Student: What is the target, and where does the binder sit on it?

Tutor: It is a cyclic diguanosine monophosphate-binding protein from Shewanella, possibly just one domain. The site spans helices near its C-terminus, neighbouring strands and a few loops, all faced by helices 1 and 3 of an 87-residue minibinder. Every structure and outcome we discuss is computed rather than measured.

Student: The target sequence is: MDERRKFSRILFDTKATLSGDGMQWETRILDLSLNGALLEAPAAFAPASDSLLLSFTLPDSDVEVQMQALIAHQKPGMIGLTCQHIDVESISHLRRMVELNLGDASLLNRELENFIESHEKGD

The starting binder is: MSLPRYLLNRLFKVAKRKVKRLKKRKGVSEKFKELVDKYDKIFKELEEMIKKMNDKEIEEKGDDLLIYLIIKLSSLEREVKKELAKQ

Computed backbone of the complex, before any changes:
């Protein structure tokens, strides 16, 4: 159960924007994974929906990543998001960033295989 | 067959099995049915696209497509759980 839902998280301290239903908040990403992000909670955060667009620019580049995400949990000062949708181009950039930060591309490949195996066995 | 294509084929079997089980579920809302049908269409269209890709394309894009499929399967699981909790 827990193994099939985990992807490695990298420390990824960068500015980000949350938006939805005509509202927008500026915040910071604290860590990042292939399927989610942990953010600082923005001031006066009161979204109309738990589905929001997360936007941020990769460090040292002009590449923007956009991820439609669900609020998975809220803690004092922090918001946890899980990805609903991200296009394949953004995935390519995100995957490369995660691989570089982990320093071992085989670790990420193992996580992908574990996900598949877990779902084959668990249901 | 290449490793990415093998892994994609395995994950498609998982996704199809999940959709099949969800479609058999009784006492579900229309929103639940629409949600399952939406993801069923996504998985079918992606599988057909991948079948048309040659080995070079799969080597270049296969891992990214695998991640995309994982995200969509995980999203289906979360959304159906959320919809069922409204019952």
């Amino acid at each position: 159960m827990d193994e099939r839902r985990k992807f490695s998280r990298i420390l990824f301290d960068t500015k980000a924007t949350l938006s939805g239903d005509g509202m927008q908040w500026e915040t910071r990403i604290l860590d990042l994974s292939l399927n989610g992000a942990l953010l600082e909670a923005p001031a006066a955060f009161a979204p109309a929906s738990d589905s929001l667009l997360l936007s941020f620019t990769l460090p040292d580049s002009d590449v923007e990543v956009q991820m439609q995400a669900l609020i998975a949990h809220q803690k004092p000062g922090m918001i946890g998001l899980t990805c609903q949708h991200i296009d394949v181009e953004s995935i390519s950039h995100l995957r490369r960033m995660v691989e570089l930060n982990l320093g071992d591309a085989s670790l990420l490949n193992r996580e992908l295989e574990n996900f598949i195996e877990s779902h084959e066995k668990g249901d | 067959m290449s490793l990415p294509r093998y892994l994609l084929n395995r994950l498609f079997k998982v996704a199809k099995r999940k959709v099949k089980r969800l479609k058999k579920r009784k006492g579900v809302s229309e929103k639940f049915k629409e949600l399952v049908d939406k993801y069923d269409k996504i998985f079918k269209e992606l599988e057909e696209m991948i079948k048309k890709m040659n080995d070079k394309e799969i080597e270049e894009k296969g891992d990214d497509l695998l991640i995309y499929l994982i995200i969509k399967l995980s999203s289906l699981e979360r959304e159906v759980k959320k919809e069922l909790a409204k019952q």

In terms of predicted binding, is Y68R+E77W an improvement or a regression over that start?

Tutor: A large regression. The binder's Y68 lies against the target's H85, V88 and I91, and its E77 hydrogen-bonds to the target's H119. The variant has no reliable placement. Putting a charge on that largely nonpolar patch could be costly, but either mutation may be responsible.

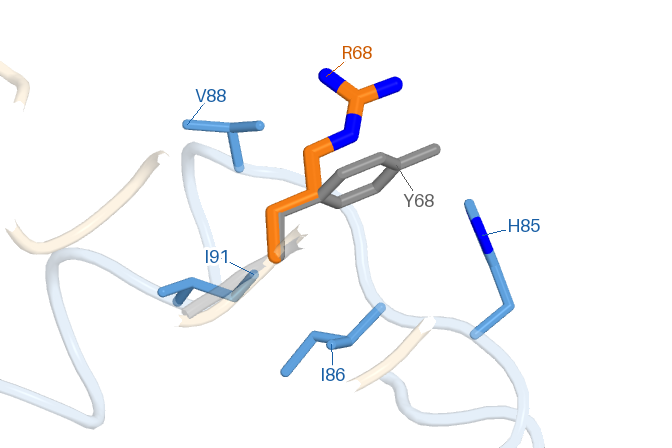
Y68R, laid onto the earlier pose near H85, I86, V88 and I91, with the old side chain gray, the new one orange and target residues blue. These views use one predicted model apiece and draw its polar contacts as dashes; the discussion ignores those that don't recur across predictions.

Student: Is L66M predicted to weaken binding?

Tutor: Yes, it is. Leucine on helix 3 rests against the target's L112, while methionine keeps no consistent contact. The branched, less flexible side chain probably fits better.

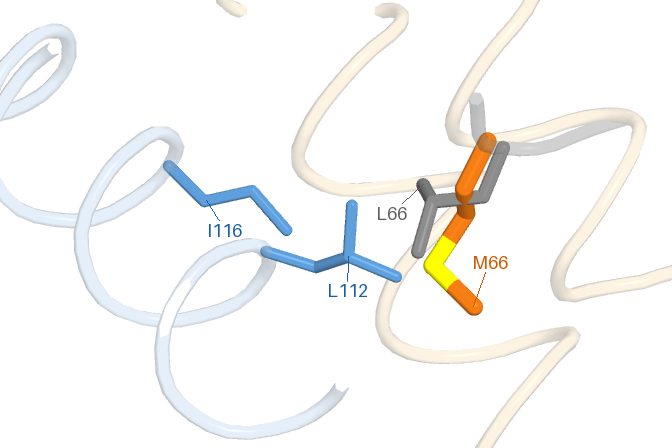
L66M beside the target's L112 and I116.

Student: Is the binder expected to be worse after R10N+K18L?

Tutor: Yes, much worse. On helix 1, R10 leans on the target's I116 and forms a salt bridge with E120, whereas K18 only grazes the target's D123. The variant's position becomes uncertain. I suspect the loss of arginine, though this pair cannot establish that.

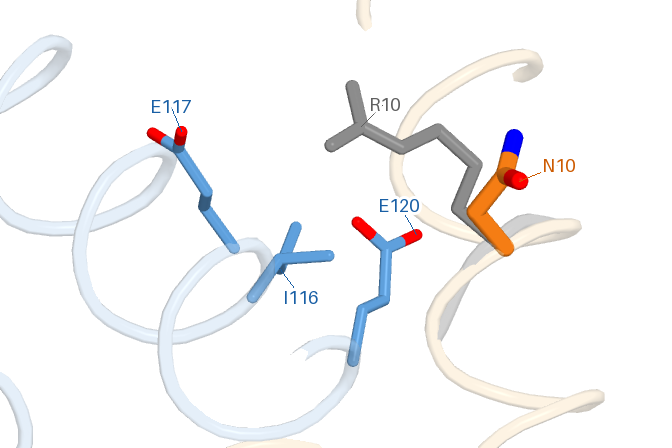
R10N, laid onto the earlier pose near the target's I116, E117 and E120.

Student: Is R10V alone a predicted gain or loss?

Tutor: A large loss, again without a dependable pose, so replacing R10 can be enough. Valine is short and uncharged, and presumably cannot both cover the target's I116 and pair with E120.

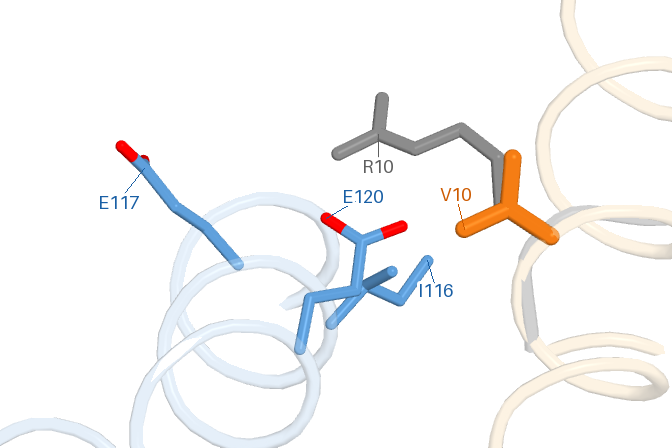
R10V, laid onto the earlier pose near the target's I116, E117 and E120.

Student: Does K72E weaken modelled binding?

Tutor: No, it strengthens it, and becomes the running best. On helix 3, glutamate keeps lysine's hydrogen bond to the target's H85, though not its packing. The binder's L65 now meets the target's V88, and its S75 bonds to the backbone of Q84, while its R78 loses a bond to T82. An acid may suit the histidine better, or the gain may come from these shifts.

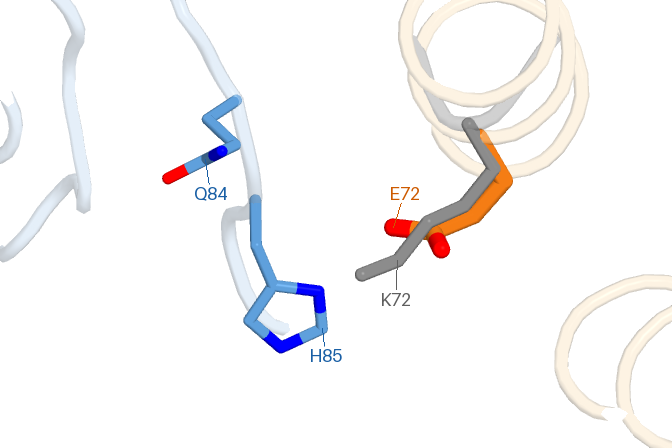
K72E beside the target's Q84 and H85.

Student: Is the binder predicted to be worse after I67A than the running best?

Tutor: Yes, it is worse. I67 nestles among the target's L34, I91, R95 and L112, and alanine reaches only L34 and I91. The binder's Y68 also slips from the target's H85 and I91 toward D87. This hollow seems to need a bulky hydrophobic side chain.

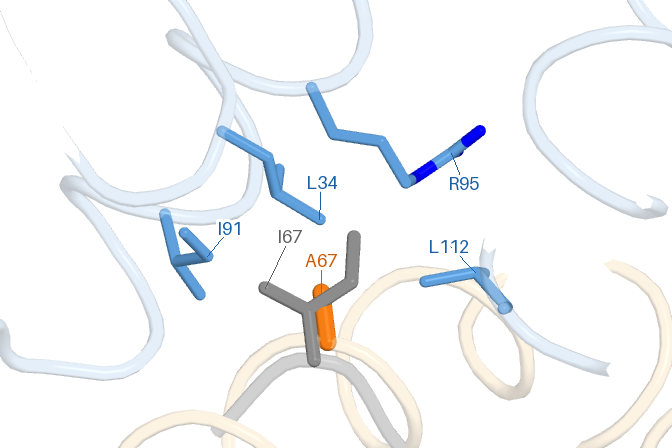
I67A among the target's L34, I91, R95 and L112.

Student: Does R21K come out as an improvement or a regression?

Tutor: Neither; predicted binding is on par. Arginine forms a salt bridge and a backbone hydrogen bond with the target's terminal D123, and lysine holds no lasting contact. Chain ends are often mobile, which may explain why this matters little.

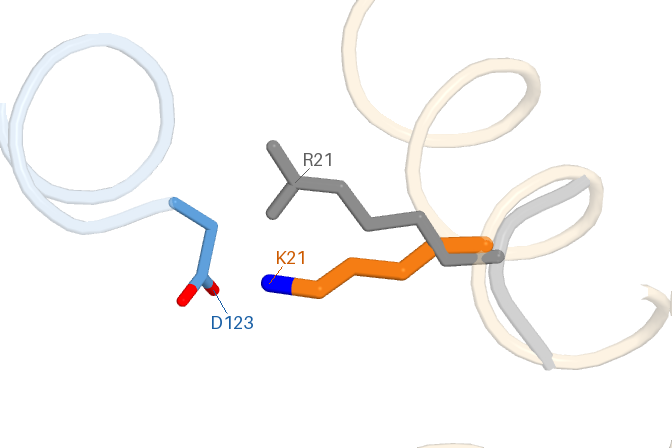
R21K near the target's D123.

Student: Should we expect L11M to weaken binding?

Tutor: No, predicted binding looks unaffected. Both side chains lie against the target's F115 and I116, so this helix 1 position appears to accept either hydrophobic shape. Contacts elsewhere shift a little, and the running best keeps leucine.

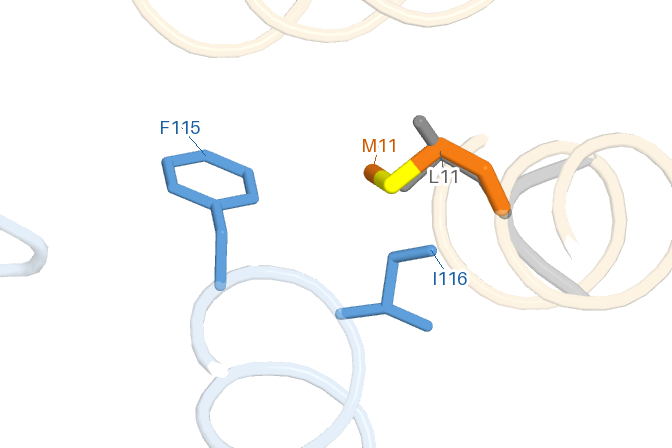
L11M against the target's F115 and I116.

Student: Is the modelled binder worse after V14I+E72K?

Tutor: Yes, far worse. Isoleucine keeps valine's contacts with the target's H119 and E120 and adds I116. Restoring lysine undoes the earlier favorable mutation, and the binder's L65 leaves the target's V88. That reversal probably contributes, and isoleucine's share is unclear.

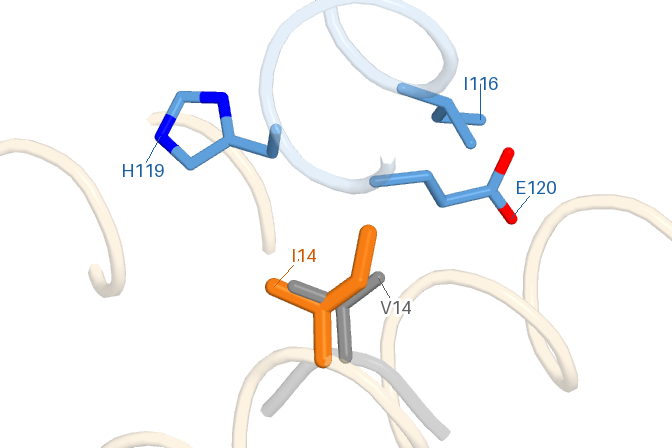
V14I beside the target's I116, H119 and E120.

Student: For predicted binding, is L7Y an advance or a setback?

Tutor: A setback. Tyrosine on helix 1 keeps leucine's contacts with the target's E113 and I116 and even adds a hydrogen bond to E113. The contacts don't explain the decline.

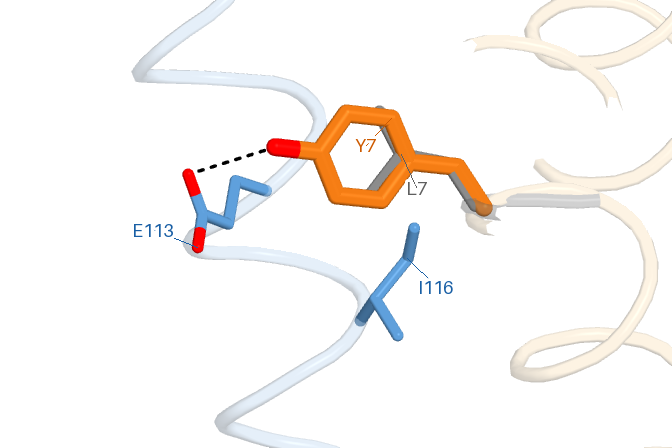
L7Y beside the target's E113 and I116.

Student: Does D63M+L73Y weaken binding in the predictions?

Tutor: No, it strengthens it, and both helix 3 mutations join the running best. Methionine retains aspartate's contact with the target's R95 and extends to N109. Tyrosine settles against the target's F115 and H119, which leucine only brushes. Longer reach and an aromatic ring among other rings are both plausible benefits, but neither is tested alone.

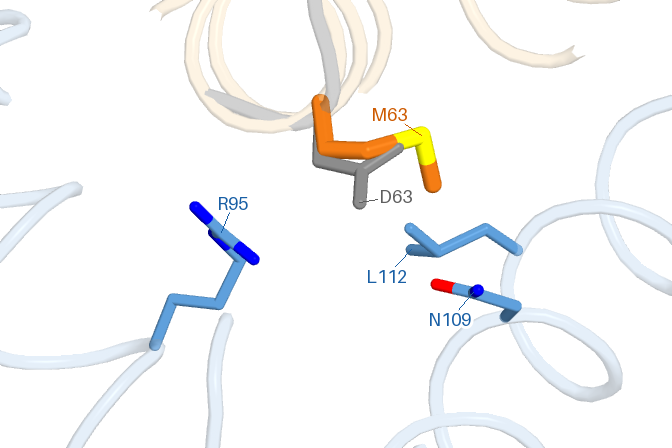
D63M near the target's R95, N109 and L112.

Student: Is S74E expected to make a poorer binder than this new running best?

Tutor: No, it is about the same. Serine hardly reaches the target's F115, while glutamate rests on it and hydrogen-bonds to N35. The cost of taking a charge partly out of water may cancel the gain. Serine stays.

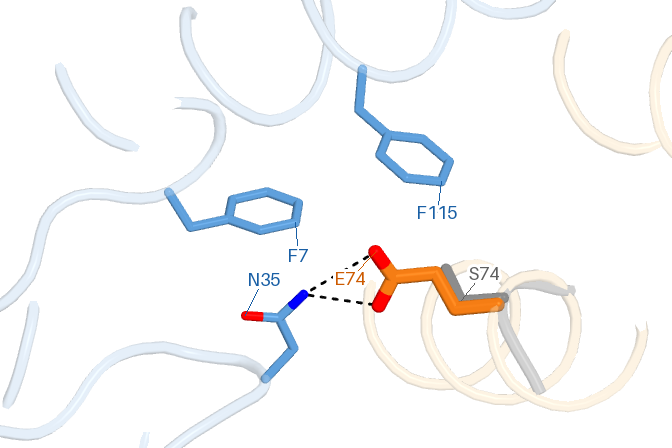
S74E near the target's F7, N35 and F115.

Student: Is L3K+V14Y a computed improvement or regression?

Tutor: A large regression. Lysine forms a salt bridge with the target's E113, where leucine only skims N109, but the binder's R10 loses its own bridge to E113. Tyrosine still touches the target's H119 and E120, yet the binder's R17 loses its bonds to their backbone. Competition for E113 or crowding by the ring could be responsible.

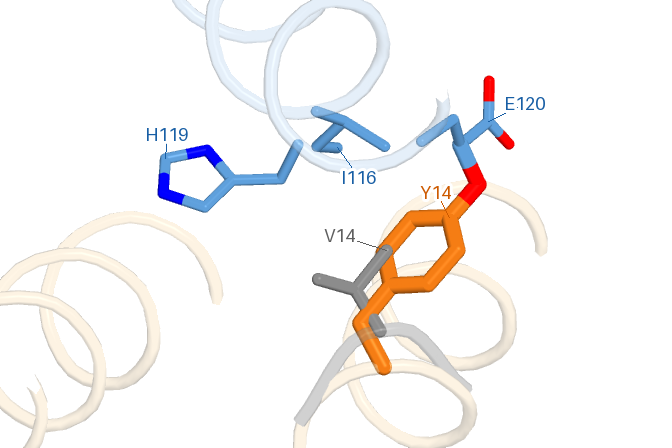
V14Y beside the target's I116, H119 and E120.

Student: Does R17K weaken predicted binding?

Tutor: No, it looks unchanged, and is not kept. Arginine bonds to the backbone of the target's H119 and E120 and pairs with D123, while lysine merely touches D123. Those polar links appear dispensable.

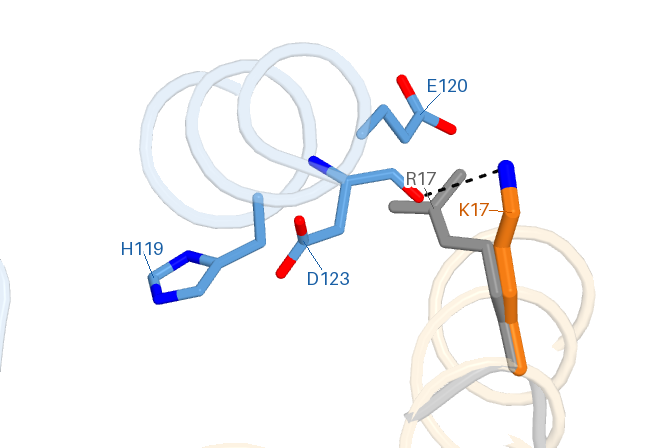
R17K near the target's H119, E120 and D123.

Student: Is the binder predicted to be worse after R10Y+R78Y?

Tutor: Yes, far worse, with no trustworthy placement. In the running best, R10 bridges to the target's E113 and E120 and covers I116, while R78 lies against the target's L70. Losing the charge at position 10 fits the earlier results, though R78Y may contribute.

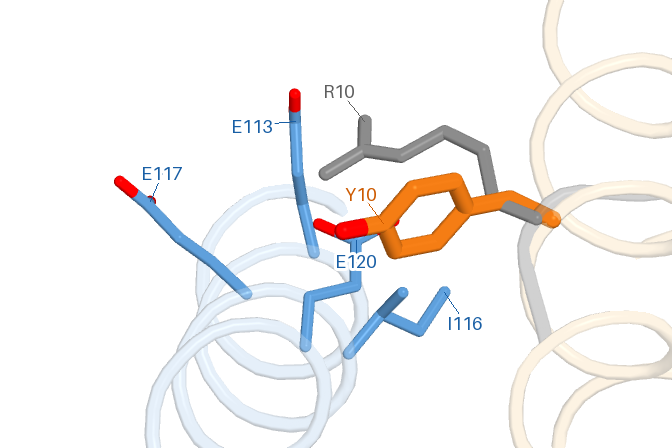
R10Y, laid onto the earlier pose near the target's E113, I116, E117 and E120.

Student: Does R17I rate as a gain or a loss?

Tutor: Neither; modelled binding is on par, and arginine stays. Isoleucine gives up all steady contact with the target's H119, E120 and D123. As with lysine, that suggests this position contributes little, so losing its bonds is unlikely to explain the L3K+V14Y result.

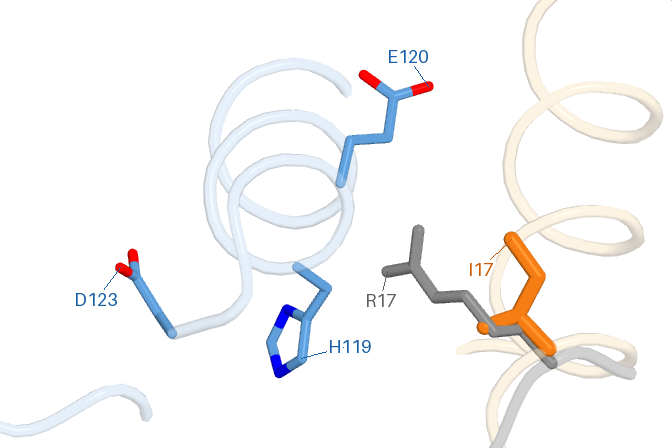
R17I near the target's H119, E120 and D123.

Student: Is V14H+E79H expected to weaken binding?

Tutor: Yes, it is. H14 hydrogen-bonds to the target's D123 and the backbone of H119, but loses valine's contact with E120, and the binder's R17 again loses its backbone bonds. Position 79 scarcely meets the target's Q84 either way. Larger residues may fit poorly at position 14, though each comes with a second mutation.

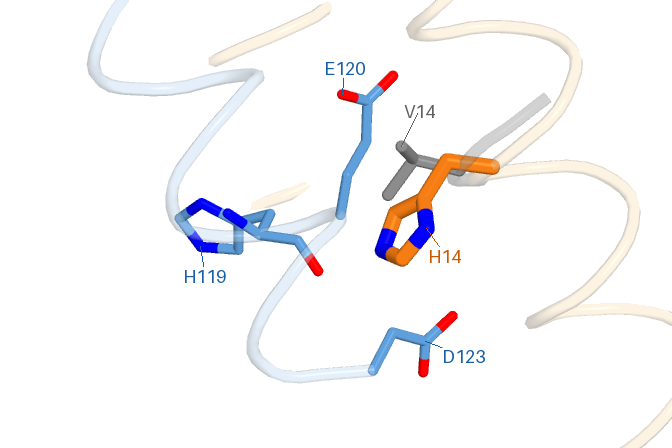
V14H beside the target's H119, E120 and D123.

Student: Is the modelled binder worse after M63K?

Tutor: No, it is about the same, so methionine stays. Lysine still lies along the target's R95, hydrogen-bonds to N109, touches L112 and forms a salt bridge with E99. This position seems to accept a long side chain, charged or neutral.

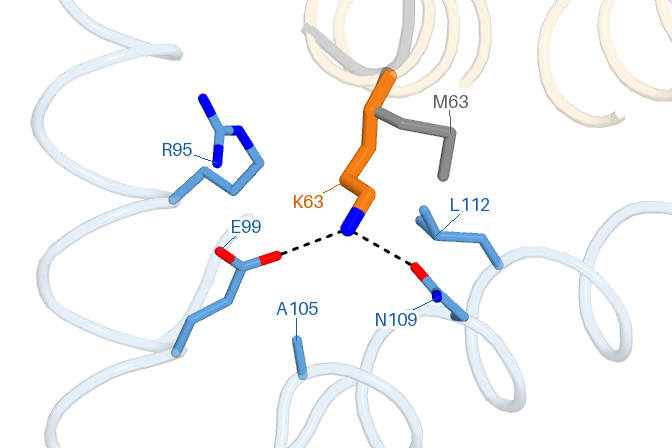
M63K among the target's R95, E99, A105, N109 and L112.

Student: Which design is best overall?

Tutor: The one carrying D63M+K72E+L73Y, which is predicted to bind far better than the start, with a confidently modelled interface. Its sequence is: MSLPRYLLNRLFKVAKRKVKRLKKRKGVSEKFKELVDKYDKIFKELEEMIKKMNDKEIEEKGMDLLIYLIIEYSSLEREVKKELAKQ

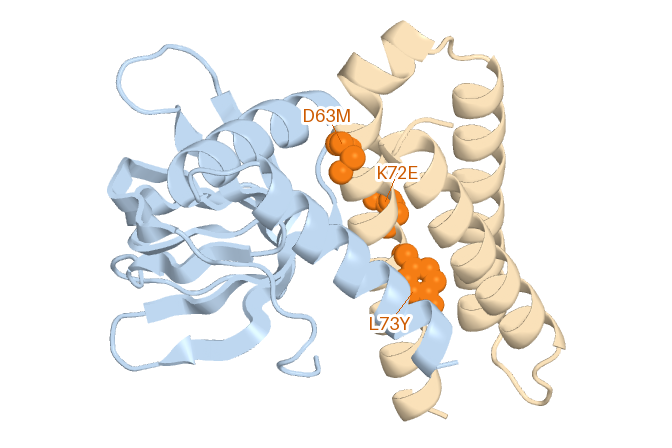
The final complex, with the target pale blue, the binder pale orange and side chains that differ from the start as orange spheres.

Student: So what does this target want from a binder?

Tutor: The predictions favor a hydrophobic centre with well-placed charges beside it. On helix 3, that means bulky I67 among the target's L34, I91 and L112, and leucine at 66 against L112. Binder Y68, I70 and I71 extend that surface, though none is tested alone. Glutamate is favored over lysine at 72, facing the target's H85. A long side chain at 63 is favored together with tyrosine at 73, against the target's F115 and H119.

On helix 1, the predictions favor arginine at 10, spanning the target's I116 to reach E113 and E120. They favor leucine over tyrosine at 7, leucine or methionine at 11 and, tentatively, compact valine at 14. Binder positions 17, 21 and 74 tolerate the changes tried.

They argue against replacing R10, shrinking I67 or assuming that an extra hydrogen bond or salt bridge will improve binding.